Biochemist: The target is thymidylate kinase, and the binder is a nanobody.

Target sequence: MNRPLFVSLDGPKGTGKTTLLEAVTKALRADNQKVIRLCEKKSDPYRGETMALVNRLVRSPCRDLELAVCQRLADSRYWISQHVLTKQPADSIILIDRWYPSDAAFRRIVPFAEILRLNIDRDVRVPDLHVGVVTAPEVSWARAAARTRGLSSTVMHRLEEHVASTQAFERAVADHGWVLCRNEGTIEDATMQVVAEIHKALRCAAERLSGRV

Starting design: EVQLLESGGGEVQPGGSLRLSCAASGFAFSRRPMSWYRQAPGKQREWVSTILTDGRTEYAESVKGRFTISRDNAKNTLYLQMSSLRAEDTAVYYCAAHSLGVGPLGIEDPALVKYWGQGTLVTVKP

How does the starting design sit on the kinase?

Structural biologist: All structures and binding outcomes here are computed rather than measured. Numbering runs sequentially along each chain, with no antibody scheme.

CDR3 makes most of the contacts. Its L105 rests against target D128 and the helical residues A201, C204 and A205, while its L112 lies on target I120 and V126. Binder R32, S99, L100 and K114 converge on D123 in a target loop. Binder E58, P104, I107 and E108 gather around target R208.

Biochemist: If the starting design, our parent sequence, acquires S99Y+A111V in CDR3, which way does binding move?

Structural biologist: Sharply downward, the predictions say. In the parent, S99 nestles against target I120 and hydrogen-bonds to its backbone and to D123, while A111 bonds through its own backbone to target R117. The candidate cannot be placed reliably on the kinase. Tyrosine may be too bulky for the serine's niche, but the two mutations cannot be judged separately.

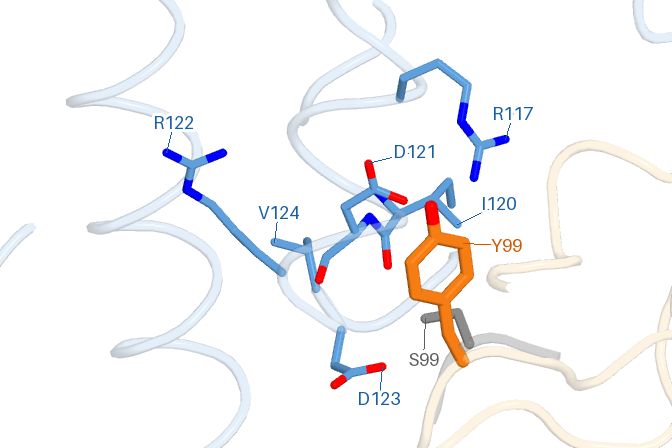
S99Y overlaid on the parent's pose near target I120 and D123, with the old side chain gray, the new one orange and target residues blue. Here and below, any dashes link polar atoms that lie close in one sampled model; a bond that most other predictions lack is treated as absent in the text.

Biochemist: Does the L105V candidate outperform the parent sequence?

Structural biologist: No, it is predicted to underperform badly. Leucine reaches from CDR3 to target A201, C204 and A205, whereas valine leaves the binding mode uncertain. Being shorter and branched nearer the backbone, valine probably cannot fill the space over those small residues.

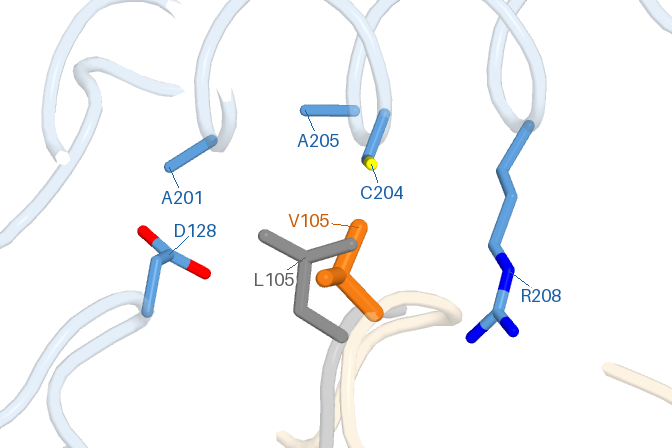
L105V laid onto the parent's pose, with target A201, C204 and A205.

Biochemist: Compared with the parent sequence, does S99A+I107W improve binding?

Structural biologist: No, predicted binding declines steeply, and no dependable arrangement emerges. Alanine lacks the hydroxyl that bonds to target I120 and D123, and tryptophan puts a large ring where isoleucine lies against target R208. Either CDR3 mutation could be responsible.

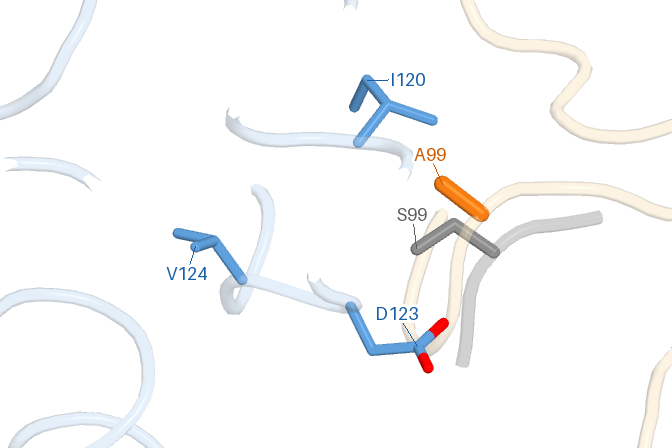
S99A superimposed on the parent's pose beside target I120, D123 and V124.

Biochemist: What is your verdict on I107F+A111G?

Structural biologist: Very unfavourable; modelled binding falls, and the nanobody's placement becomes unclear. Phenylalanine may fit target R208 less well than isoleucine does. Glycine could still make alanine's backbone bond to target R117, but might loosen CDR3. Neither idea is tested alone.

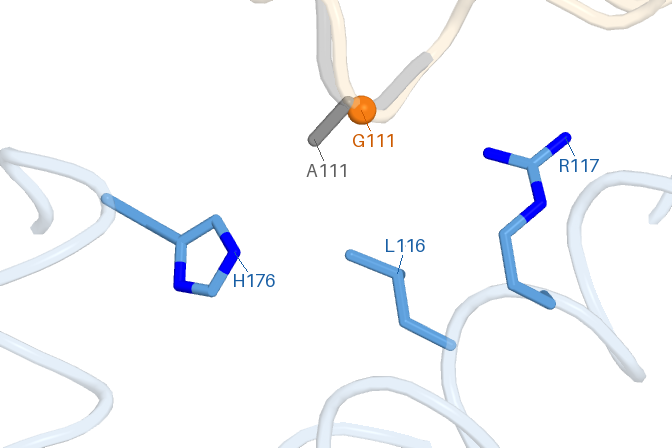
A111G overlaid on the parent's pose near target L116, R117 and H176.

Biochemist: Suppose the parent sequence takes E58Y in CDR2. Where does binding go?

Structural biologist: Far downward, by prediction. Glutamate lies against target R208 and forms a salt bridge with it. Tyrosine removes that charge and adds bulk, but without a trustworthy model of the complex, the cause stays open.

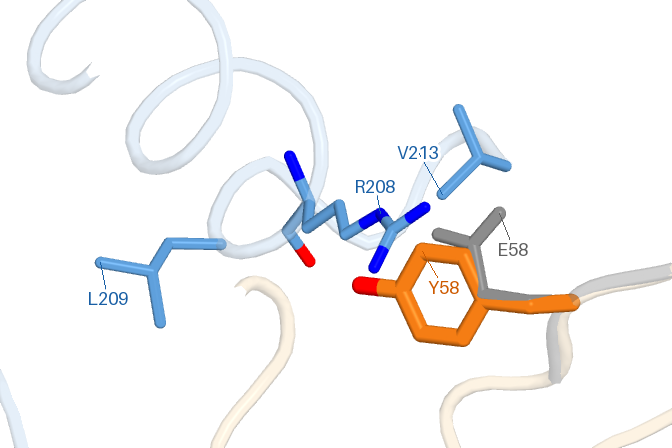
E58Y laid onto the parent's pose beside target R208 and L209.

Biochemist: Does P104I outperform the parent sequence?

Structural biologist: Yes, it is predicted to bind better. The CDR3 proline touches target R208 and bonds to it through the backbone. Isoleucine keeps both interactions and also reaches target A205, although binder L105 loses contact with target D128. Extra nonpolar coverage of the helix plausibly explains the gain. This candidate becomes the parent sequence.

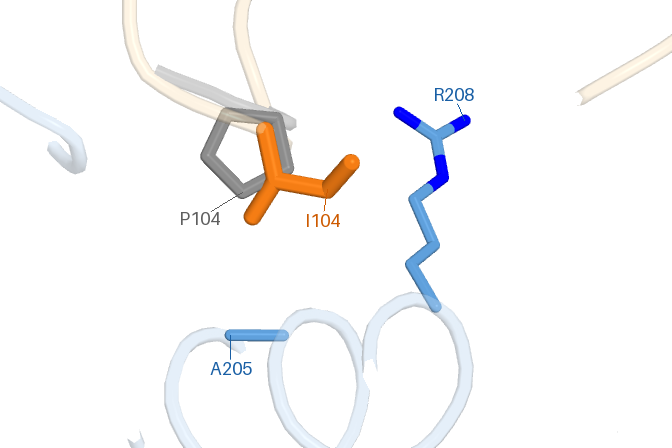
P104I with target A205 and R208.

Biochemist: Against that new parent, does G101I+L112V improve binding?

Structural biologist: No, expected binding drops greatly, with no convincing placement. In the parent's CDR3, G101 makes a backbone-to-backbone hydrogen bond with target V126, and L112 covers target I120 and V126. Isoleucine might obstruct the close backbone approach, or valine might fall short of the hydrophobic patch, or both.

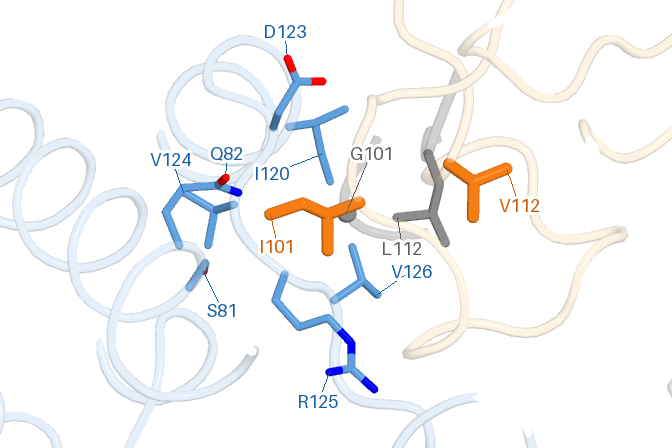
G101I+L112V superimposed on the parent's pose, with target I120, D123 and V126.

Biochemist: How do you judge L105W?

Structural biologist: Strongly unfavourable; computed binding goes down. Leucine's fit against target A201, C204 and A205 gives way to an uncertain binding mode. Since smaller valine and larger tryptophan both fare poorly, I infer that this site needs something close to leucine's size and shape.

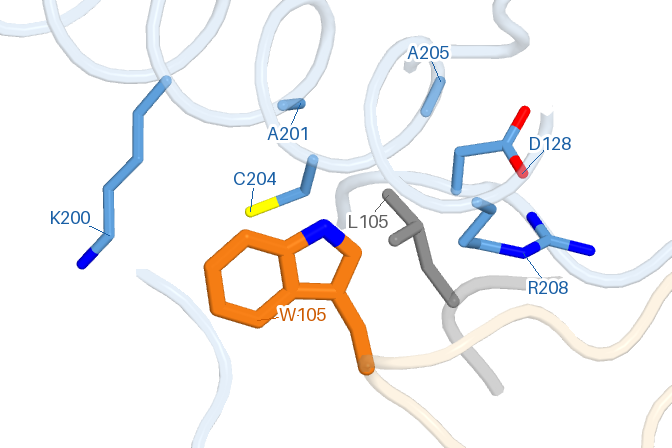
L105W with target A201, C204, A205 and R208.

Biochemist: If the parent sequence acquires A111W, which way does binding move?

Structural biologist: Probably nowhere; the prediction is about flat. Tryptophan keeps alanine's backbone bond to target R117 and adds packing against target A113, L116, R117 and H176. There seems to be room for a ring, but the contacts do not explain why it brings no gain. The parent keeps alanine.

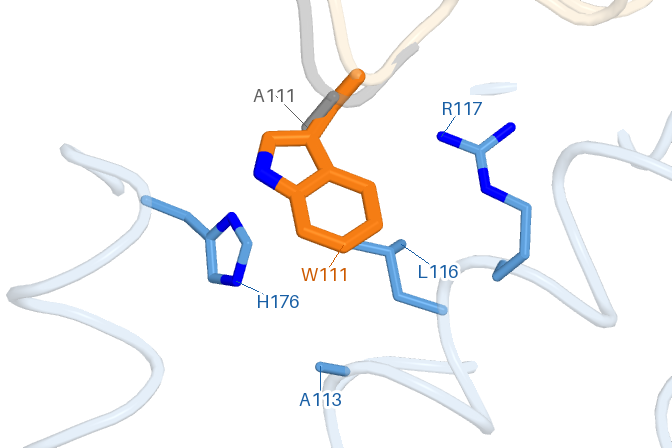
A111W beside target A113, L116, R117 and H176.

Biochemist: Does E58V+L100K outperform the parent sequence?

Structural biologist: Yes, it does in the predictions. In this parent, E58 only rests against target R208, without its earlier salt bridge, and valine preserves that contact. In CDR3, K100 retains leucine's packing and backbone bond with target D123, and adds a backbone bond to target R3. Binder I104 also reaches target L209.

Lysine may suit the acidic D123, although no salt bridge appears, and neither mutation can take the credit alone. Both enter the parent sequence.

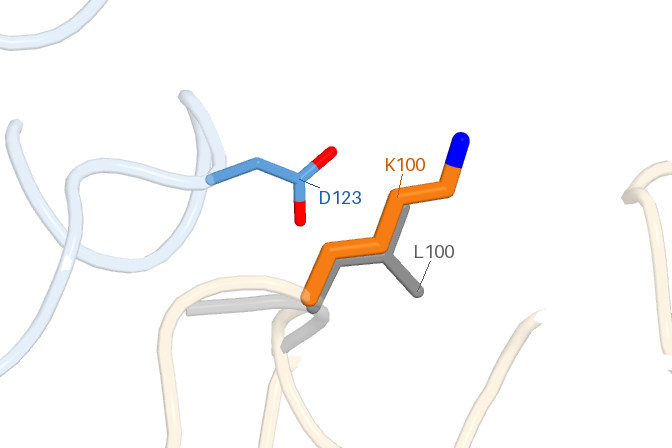
L100K beside target D123.

Biochemist: Compared with this parent, does R56S improve binding?

Structural biologist: No, predicted binding is on a par. The CDR2 arginine leans on target L209 and hydrogen-bonds to its backbone, while serine makes no lasting contact. Those interactions apparently contribute little. The parent sequence retains R56.

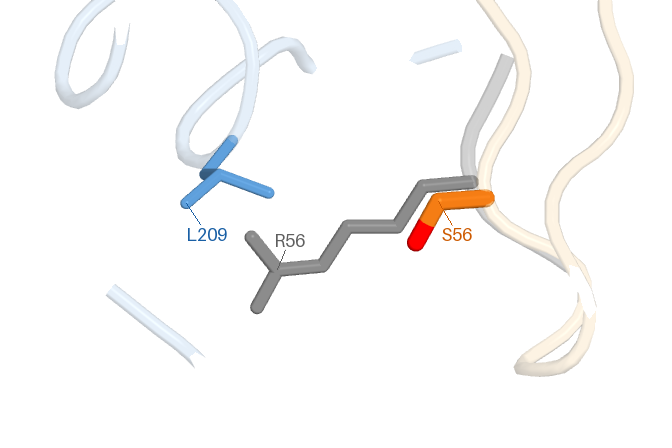
R56S with target L209.

Biochemist: What verdict does G103K get?

Structural biologist: Unfavourable; modelled binding goes down. This CDR3 glycine only grazes target R3 and D128. Lysine lies against target R125 and brings its positive charge near R3, while binder G101 loses a backbone bond to R3. Repulsion and that lost bond probably outweigh the contacts binder L105 gains with target D128 and R208.

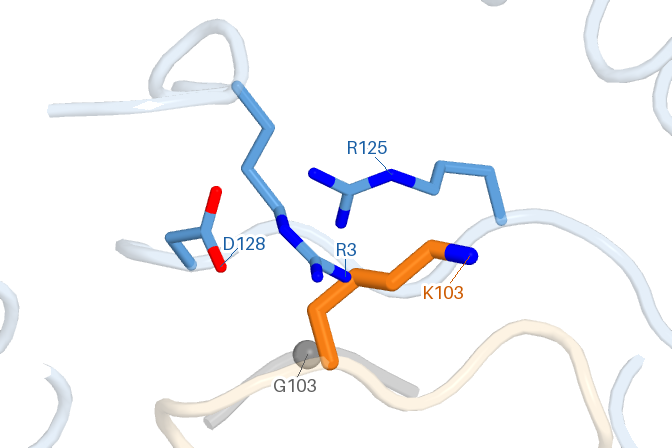
G103K among target R3, R125 and D128.

Biochemist: Suppose the parent sequence takes I104E. Where does binding go?

Structural biologist: Downward, the predictions suggest. Glutamate keeps the backbone bond to target R208 but gives up isoleucine's packing against A205, R208 and L209, and forms no salt bridge. Binder R56 also loses its bond to target L209, while binder D54 gains one to target N2. Despite the nearby arginine, this spot seems to prefer a nonpolar side chain, and isoleucine stays.

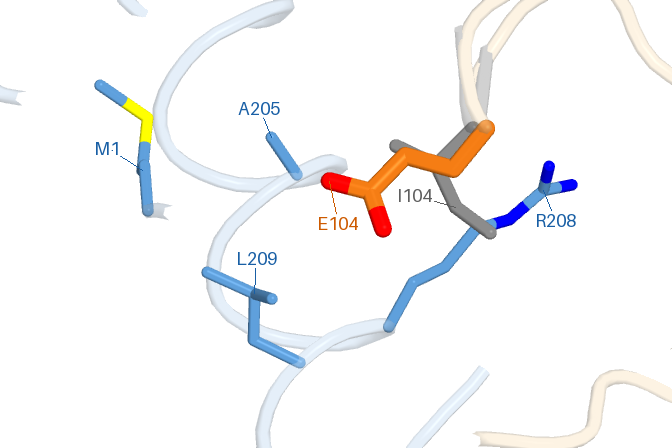
I104E with target A205, R208 and L209.

Biochemist: Does P33F, in CDR1, outperform the parent sequence?

Structural biologist: Yes, it is expected to bind better. Neither proline nor phenylalanine touches the kinase consistently, so the contacts do not explain this. An effect on the nanobody's own loop shape is conceivable. P33F joins the parent sequence.

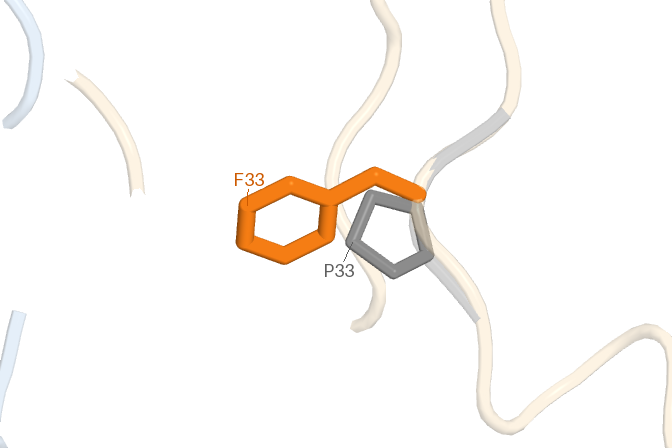
P33F, with no target residue close enough to be drawn.

Biochemist: Against that parent, does S99N+L112W improve binding?

Structural biologist: No, predicted binding declines sharply. N99 touches target I120 and D123, but trades serine's hydrogen bonds to them for one to the backbone of target V124. W112 keeps leucine's contacts with target I120 and V126 and extends to L116 and H130. The lost bonds or crowding by the ring could be responsible, but the pair leaves that unresolved.

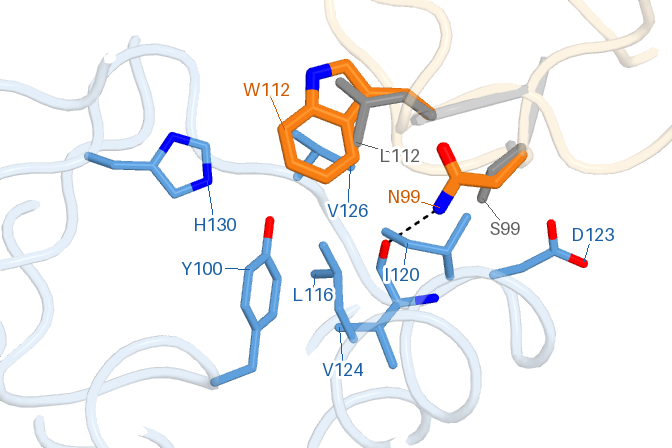
S99N+L112W with target L116, I120, D123, V124, V126 and H130.

Biochemist: Which design comes out best overall?

Structural biologist: The one carrying P33F+E58V+L100K+P104I. It is predicted to bind far better than the starting design, with a confidently modelled interface.

Final design: EVQLLESGGGEVQPGGSLRLSCAASGFAFSRRFMSWYRQAPGKQREWVSTILTDGRTVYAESVKGRFTISRDNAKNTLYLQMSSLRAEDTAVYYCAAHSKGVGILGIEDPALVKYWGQGTLVTVKP

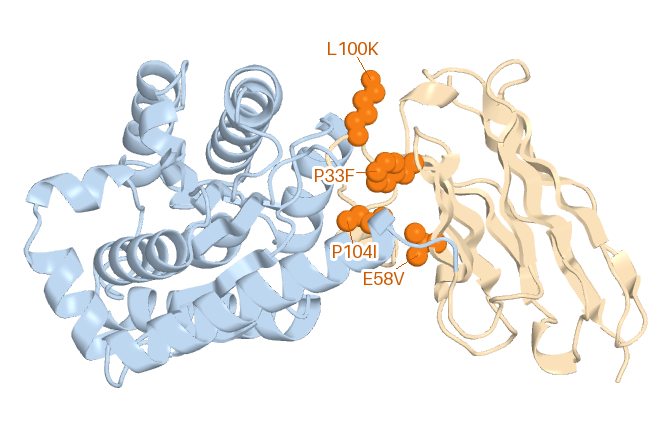
The whole final complex, with the target pale blue, the binder pale orange and side chains that differ from the start as orange spheres.

Biochemist: What does this target want from a binder?

Structural biologist: The predictions favour medium-sized aliphatic side chains against the target helix from A201 to L209: isoleucine at binder position 104 and leucine at 105. Binder I107, E108 and V58 accompany them around target R208.

Along target R117 to V126, the favoured design uses a small hydrogen-bonding serine at 99, glycine at 101 and leucine at 112, though mutations there come only in pairs. Binder R32 and K114 supply positive charges for target D123, while K100, A111 and V113 bond through their backbones. V58 and K100 are favoured together, and F33 helps without steady contact.

The predictions argue against shrinking or enlarging L105, and against glutamate at 104, tyrosine at 58 or positive charge at 103 near target R3. Binder positions 56 and 111 look more forgiving, since losing contacts at one or adding them at the other leaves predicted binding about the same.